Mutating a minibinder against a TerB family protein

Target, a TerB family tellurite resistance protein from Bacteroidota: MEQRDYLLREIEKMGVLIRAFFGIFSGTDNREVTEPAASLAELKSTMLSETGFDLDTFISLEEADKQDYISGFVGFNVLNVELLADLLTNISRQVDLPGRQTYLKAALHLYSLCNISDKTYVFARENKIHELTRLIESDGCV

Starting design, a 68-residue minibinder: QLPSGSSTASKALFIRLIRIYLERAKRGDKEARKLAKELIDAFHDWYPEDEEAQRYYRELLERFRKLQ

Predicted complex (target, then binder):
Amino acid sequence: MEQRDYLLREIEKMGVLIRAFFGIFSGTDNREVTEPAASLAELKSTMLSETGFDLDTFISLEEADKQDYISGFVGFNVLNVELLADLLTNISRQVDLPGRQTYLKAALHLYSLCNISDKTYVFARENKIHELTRLIESDGCV
Amino acid sequence: QLPSGSSTASKALFIRLIRIYLERAKRGDKEARKLAKELIDAFHDWYPEDEEAQRYYRELLERFRKLQ
């Protein structure tokens, strides 16, 4: 019988799901994904049914409300929040989205929450923030 | 077409994801190998009383054991 408590099980489940979908959207040569939009729909449906996390709701919320929404899920420790930010960044690169800029800004906000939460400077995360900021600025030029 | 339950759709998706990661592992992707094992174990734990899921679990675990 598994001896993990509720918190550890929720953290593990969230992390496994995010990493599994990250691998689908990672890289430029993911030939196992035949329809990226269909894969995104499967991600949204699965996250909602398995964890209660509604990605469409999260993306539509204002930044302060995004933080409150995330904090309602015990499965979102700092590591999993960073994984979600990584995933959203990759989705925005791989899928032709209406509202791509909103996904990019959501990912940036999530990295910022990680910095606040763990109170440490992390070189790898800082590099992700820098690259994402550049991407947001170039995508926003009209 | 009639709607299906979300838990049934989730099981089918997990089986497909595991197969994807098993194929990547077969080609030498070490991170895919780790994730395939994690997904197989999680699938077993998430659907403990689902006979069909447990049959898939055993088949997928055997495929994992055959990786080099």

The target site includes a largely nonpolar helical patch (Val16, Leu17, Ala20, Phe21, Gly23, Ile24) beside Lys13 and Arg19, a loop bearing Asn30, Arg31 and Glu32, and a polar helical stretch with Glu42, Thr46, Ser49 and Glu50. The binder faces it with helices 1 and 2. Every structure and outcome here is computed, and none is measured by experiment. Each trial mutates the parent, the best binder so far.

Trial 1. Ser6→Gln and Asp45→Leu. Ser6 grazes target Ser49, while Asp45 has no lasting target contact. With these mutations, the binder is predicted to end up binding worse. Neither new residue engages the target, and binder Arg24 loses its salt bridge to target Glu32. The local contacts do not explain that distant loss.

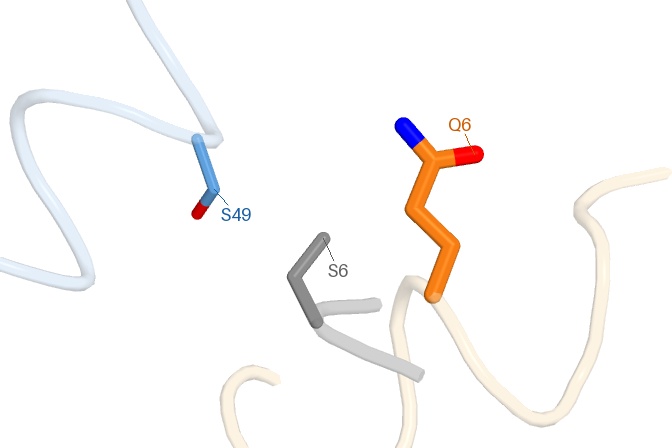
Ser6→Gln near target Ser49, with the old side chain gray, the new one orange and target residues blue. Dashes in these pictures mark polar contacts in a single prediction; the description keeps to bonds found in a majority of the models.

Trial 2. Ser10→Thr. Ser10, in helix 1, hydrogen-bonds to target Ser49 and Glu50. Predicted binding by the variant trails the parent's. Thr10 rests against Glu50 without those bonds, and its branched side chain may be too bulky here.

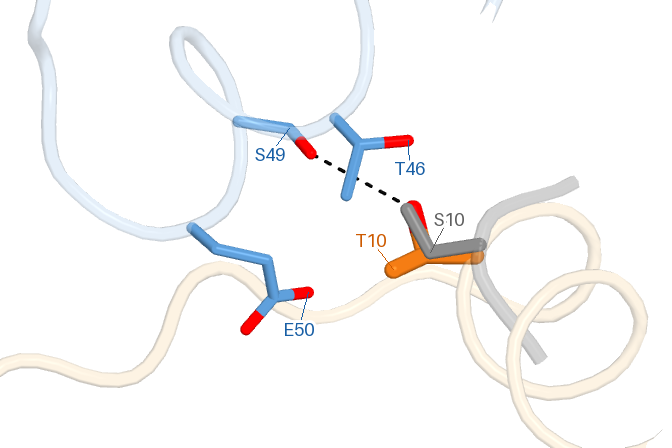
Ser10→Thr with target Thr46, Ser49 and Glu50.

Trial 3. Trp46→Tyr. Trp46, in helix 2, lies against target Lys13, Val16 and Leu17. The variant is expected to bind the target far worse, and it cannot be placed reliably. Tyrosine's smaller, more polar ring probably covers this surface less well than the indole.

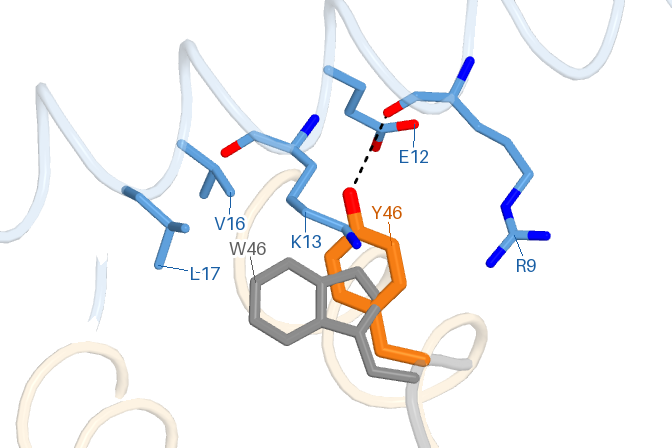
Trp46→Tyr with target Lys13, Val16 and Leu17.

Trial 4. Leu35→Glu. Leu35, in helix 2, leans on target Arg19. As for this mutation, modelled binding ends up far worse, with no dependable arrangement of the complex. Although glutamate could pair with arginine, the position seems to need nonpolar contact with its long stem instead.

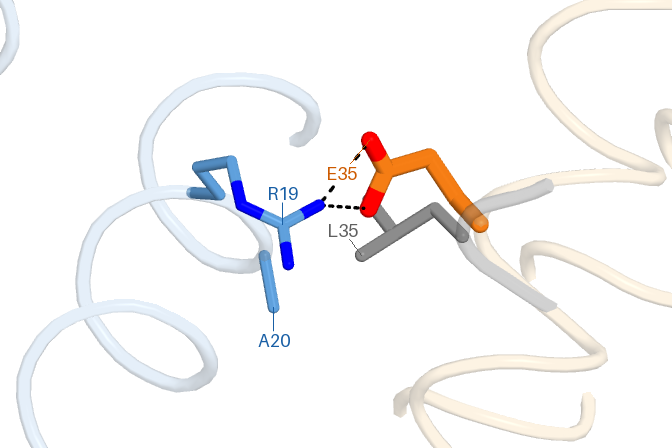
Leu35→Glu with target Arg19 and Ala20.

Trial 5. Leu13→Asn and Arg24→Leu. Leu13 touches target Phe21, Glu42 and Thr46. Arg24 hydrogen-bonds to the target's Gly23 backbone and pairs with Glu32. Computed binding falls far behind the parent's, and the binder's position becomes uncertain. Asparagine offers Phe21 little nonpolar surface and leucine cannot make arginine's polar bonds, so either could be responsible.

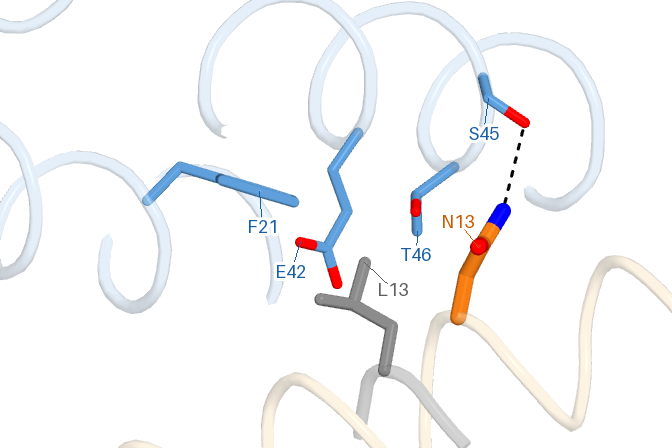
Leu13→Asn with target Phe21, Glu42 and Thr46.

Trial 6. Leu17→Arg. Binder Leu17, midway along helix 1, meets target Ile24. The variant is predicted to bind the target far worse and finds no convincing fit. A long, charged side chain probably suits neither the space nor the chemistry of this nonpolar patch.

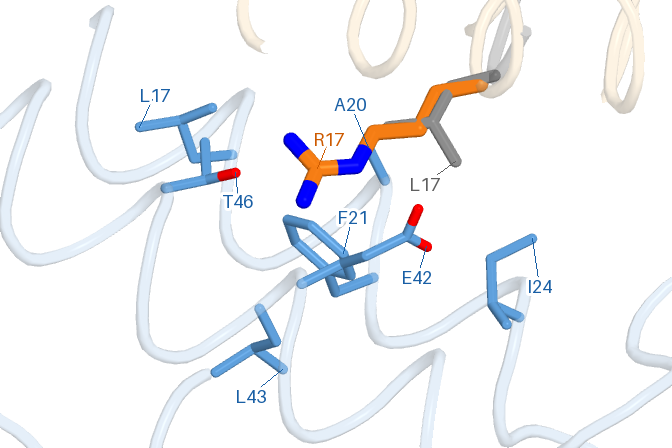
Leu17→Arg laid onto the parent's pose, with target Ala20, Phe21 and Ile24.

Trial 7. Leu17→Val and Arg24→Thr. Binder Leu17 touches target Ile24, and Arg24 bonds to target Gly23 and Glu32. With both shortened, the binder ends up far worse in predicted binding, without a trustworthy placement. Each new residue may fall short of its partners, but their effects cannot be separated.

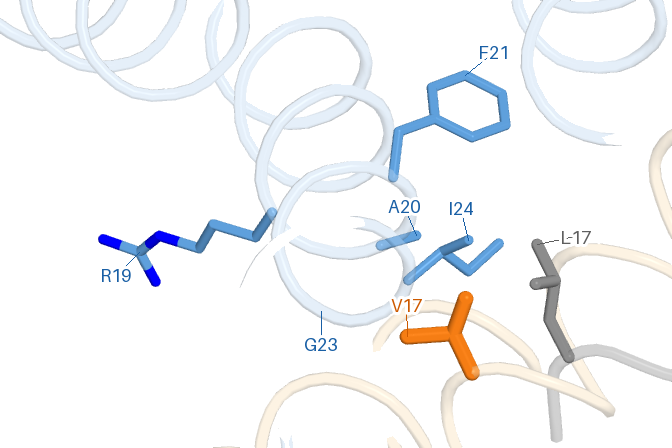
Leu17→Val with target Ala20, Phe21 and Ile24.

Trial 8. Arg24→Trp and Lys30→Glu. Arg24 holds the target's Gly23 backbone and Glu32, while Lys30 in helix 2 has no regular partner on the target. Predicted binding by the variant surpasses the parent's, and both mutations are carried forward. Trp24 lies across target Gly23, Ile24 and Arg31, and Glu30 stays clear of the interface. Binder Asp29 gains a salt bridge to target Arg31, binder Leu17 reaches Phe21, and binder Leu35 reaches Ala20. Meanwhile, binder Leu13 leaves target Phe21, and binder Phe14 leaves target Leu17 and Thr46. The flat indole plausibly suits the surface that glycine leaves open, though the added negative charge near Arg31 may also help.

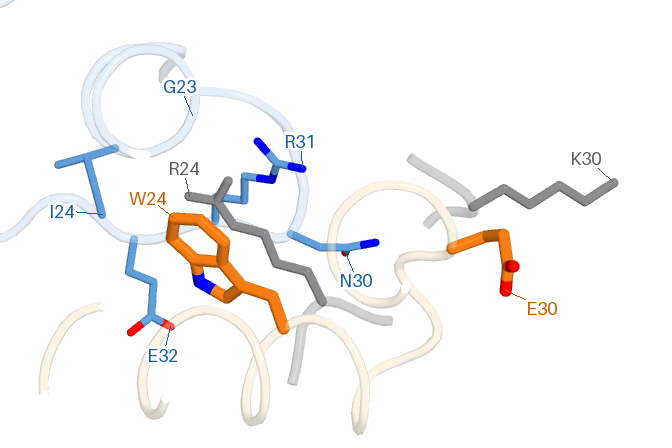
Arg24→Trp and Lys30→Glu with target Gly23, Ile24, Arg31 and Glu32.

Trial 9. Tyr21→Ala. Tyr21, in helix 1, covers target Ala20 and hydrogen-bonds to its backbone. The variant is expected to bind the target far worse, and its docking is unresolved. Alanine has neither ring nor hydroxyl, so it likely gives up both interactions.

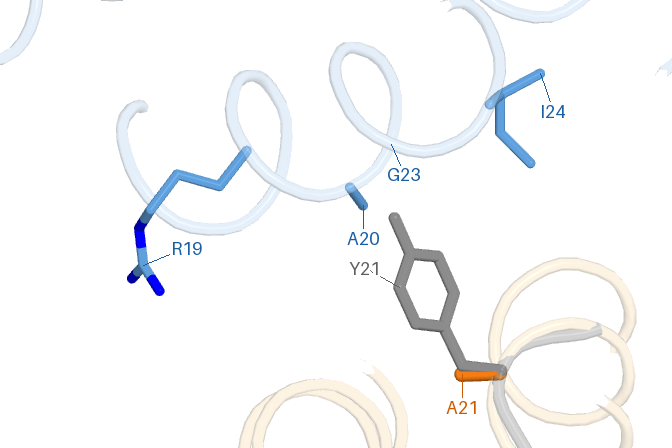
Tyr21→Ala laid onto the parent's pose, with target Ala20, Gly23 and Ile24.

Trial 10. Glu38→Tyr and Trp46→Gly. Glu38, in helix 2, forms a salt bridge with target Arg19, and Trp46 now touches target Lys13, Leu17 and Glu50. As for this pair, computed binding ends up far worse, with no reliable complex. Removing the charge, removing the indole or loosening the helix with glycine could each contribute.

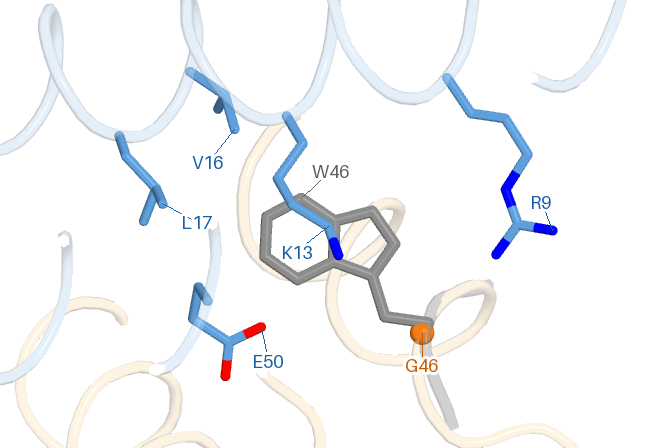
Trp46→Gly laid onto the parent's pose, with target Lys13, Leu17 and Glu50.

Trial 11. Glu38→Gln. Glu38 again starts out paired with target Arg19. Modelled binding trails the parent's by a wide margin, and the placement is doubtful. Glutamine keeps nearly the same shape without the charge, which suggests that the salt bridge itself matters.

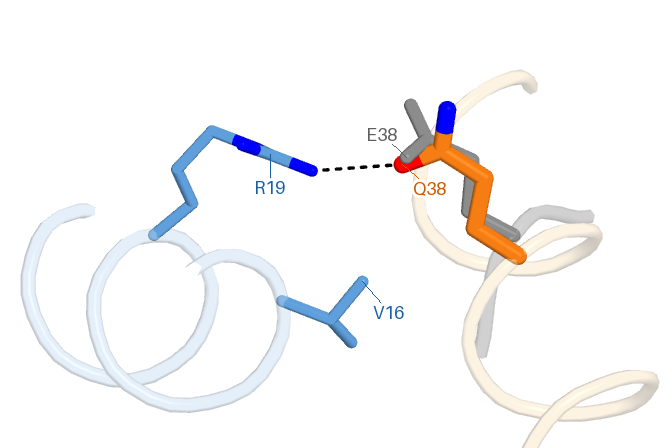
Glu38→Gln with target Val16 and Arg19.

Trial 12. Leu17→Phe. Binder Leu17 now sits against target Phe21 and Ile24. The variant is predicted to bind the target far worse and settles into no clear position. Being nonpolar is apparently not enough. Alongside the arginine and valine trials, this points to a space that fits leucine's size and shape.

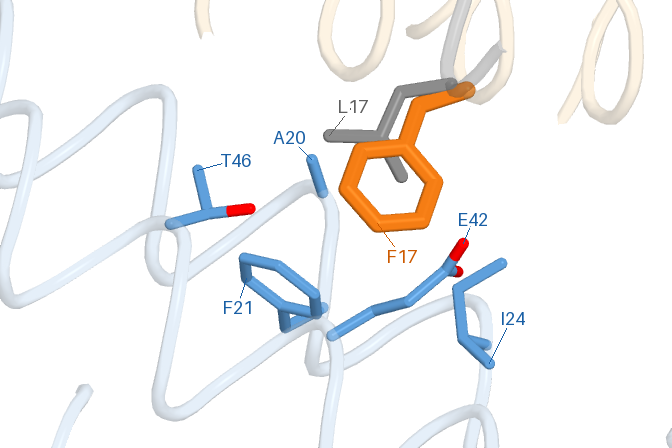
Leu17→Phe with target Ala20, Phe21 and Ile24.

Trial 13. Tyr21→Glu and Trp24→Phe. Tyr21 contacts target Ala20 and its backbone, while Trp24 spans target Gly23, Ile24 and Arg31. With these changes, the binder is expected to end up binding far worse, in an uncertain orientation. Glutamate cannot donate tyrosine's hydrogen bond and phenylalanine covers less than tryptophan, so both are plausible causes.

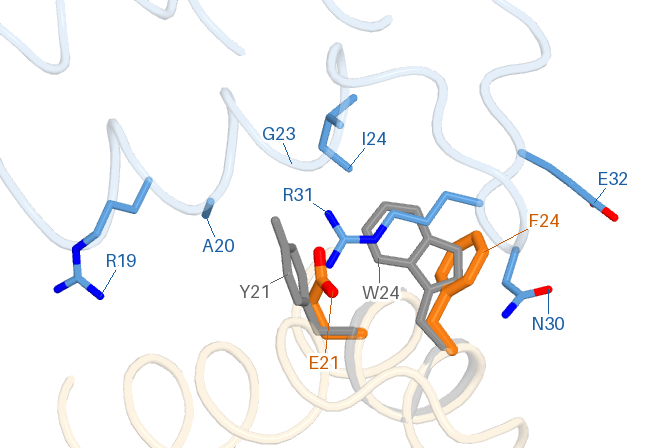
Tyr21→Glu and Trp24→Phe laid onto the parent's pose, with target Ala20, Gly23, Ile24 and Arg31.

Trial 14. Ser10→Ala. Ser10 now touches target Glu50 and hydrogen-bonds to it. Computed binding by the variant exceeds the parent's, and Ala10 is kept. Alanine stays against Glu50 without the hydrogen bond, so that bond appears dispensable. Set against threonine in trial 2, this suggests that a small, helix-favoring residue fits best.

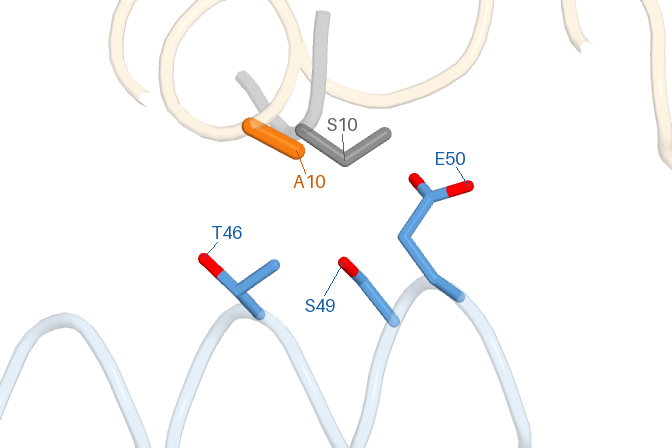
Ser10→Ala with target Thr46, Ser49 and Glu50.

Trial 15. Trp24→Met. Trp24, late in helix 1, rests on target Gly23, Ile24 and Arg31. The variant is predicted to bind the target far worse, and no well-defined complex emerges. A slender, flexible chain probably cannot replace the broad ring. This single change shows that Trp24 matters in the current parent, though it leaves the role of Glu30 open.

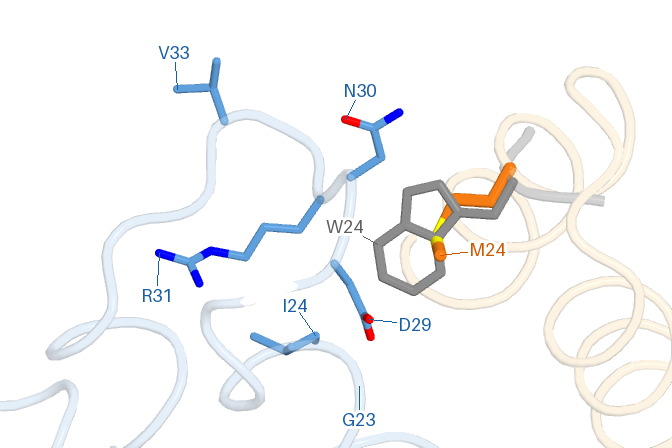
Trp24→Met with target Gly23, Ile24 and Arg31.

Trial 16. Leu13→Thr. In this parent, Leu13 of helix 1 touches target Phe21, Ala38, Glu42 and Thr46. As for this mutation, the binder ends up with better predicted binding, and Thr13 is carried forward. It keeps contact only with Phe21 and Glu42, and binder Arg16 now also lies against Glu42. Binder Leu35 and Leu39 lose contact with target Ala20 and Val16, respectively. The contacts alone do not explain the gain. Threonine may suit this partly polar edge while still offering Phe21 a methyl group, which the asparagine of trial 5 lacks.

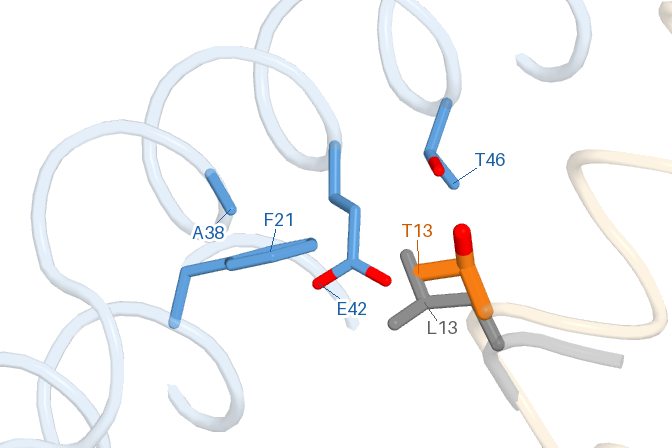
Leu13→Thr with target Phe21, Ala38, Glu42 and Thr46.

Trial 17. Thr8→Gln and Glu23→Asn. Both positions are in helix 1, and neither consistently touches the target. Modelled binding by the variant resembles the parent's, so the parent stays. The new residues also remain off the interface, which probably explains the tolerance.

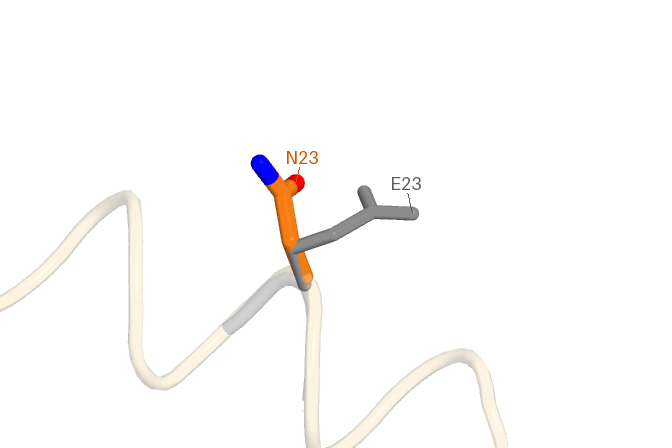
Glu23→Asn, with no target residue close enough to draw.

Trial 18. Ile40→Leu. Ile40, in helix 2, makes no persistent contact with the target. The variant is expected to bind the target about as well, and the mutation is not kept. Leu40 also stays away from the target. Binder Leu35 regains contact with target Ala20 and binder Tyr47 leans on target Glu50, with no evident benefit.

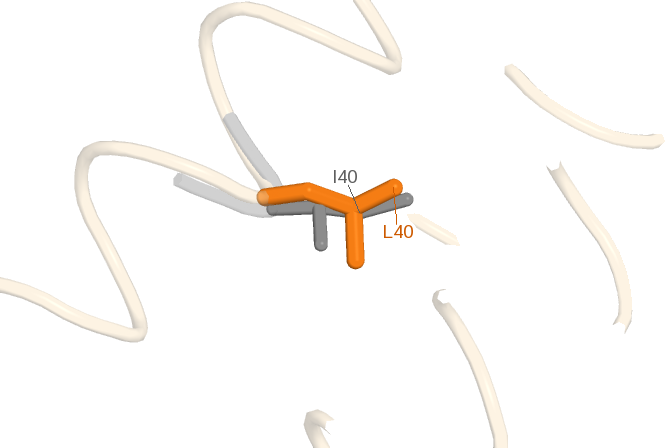
Ile40→Leu, with no target residue close enough to draw.

Trial 19. Arg16→Lys and Leu35→Thr. Arg16 lies against target Glu42 and forms a salt bridge with it, while Leu35 brushes target Arg19 and Ala20. With this pair, the binder is predicted to end up binding worse. Lys16 preserves both interactions, but Thr35 falls out of contact and binder Thr13 loses Glu42. A need for nonpolar bulk at position 35 would agree with trial 4, although lysine may share the blame.

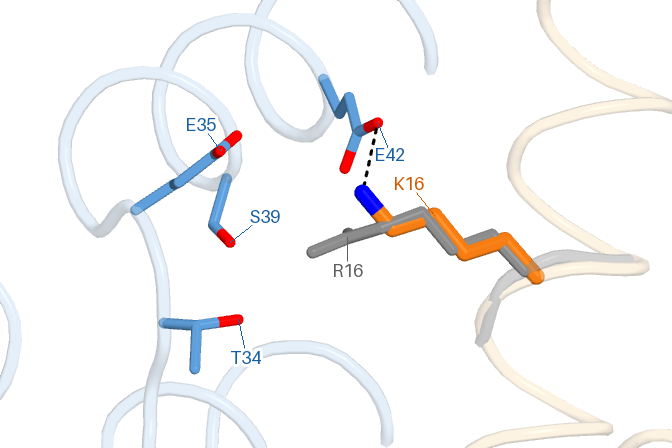
Arg16→Lys with target Glu35, Ser39 and Glu42.

The best design overall comes from trial 16 and carries Ser10→Ala, Leu13→Thr, Arg24→Trp and Lys30→Glu. It is predicted to bind far better than the starting design, and its modelled interface is well defined.

Final design: QLPSGSSTAAKATFIRLIRIYLEWAKRGDEEARKLAKELIDAFHDWYPEDEEAQRYYRELLERFRKLQ

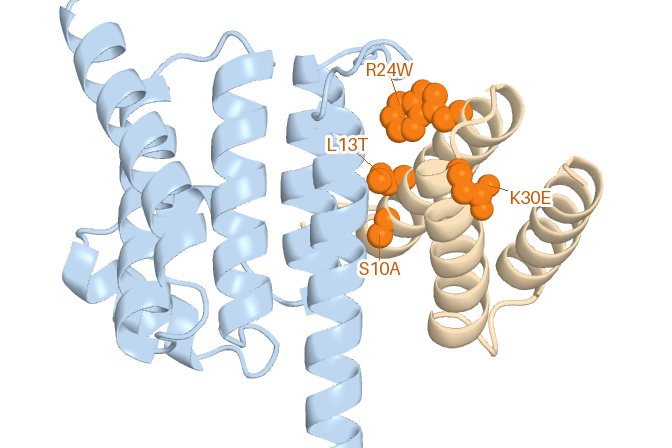
The final complex, with the target pale blue, the binder pale orange and side chains that differ from the start as orange spheres.

The predictions favor a binder that covers the target's nonpolar helical patch with closely fitted side chains. On the binder, that means leucine at 17 against Phe21 and Ile24, tyrosine at 21 over Ala20 and bonded to its backbone, tryptophan at 24 across Gly23, Ile24 and Arg31, and tryptophan at 46 against Lys13, Leu17 and Glu50. Toward the target's polar stretch they favor compact residues, with alanine at 10 and threonine at 13.

Charge pairs border this core. Binder Glu38 with target Arg19 has the clearest support. Binder Arg16 with target Glu42 and binder Asp29 with target Arg31 also appear in the final model, though neither is tested alone. Binder positions 8, 23 and 40 tolerate the substitutions tried. The predictions argue against shrinking the aromatic residues at 21, 24 or 46, placing a charge or ring at 17, putting a branched residue at 10, neutralizing 38, or making 35 acidic.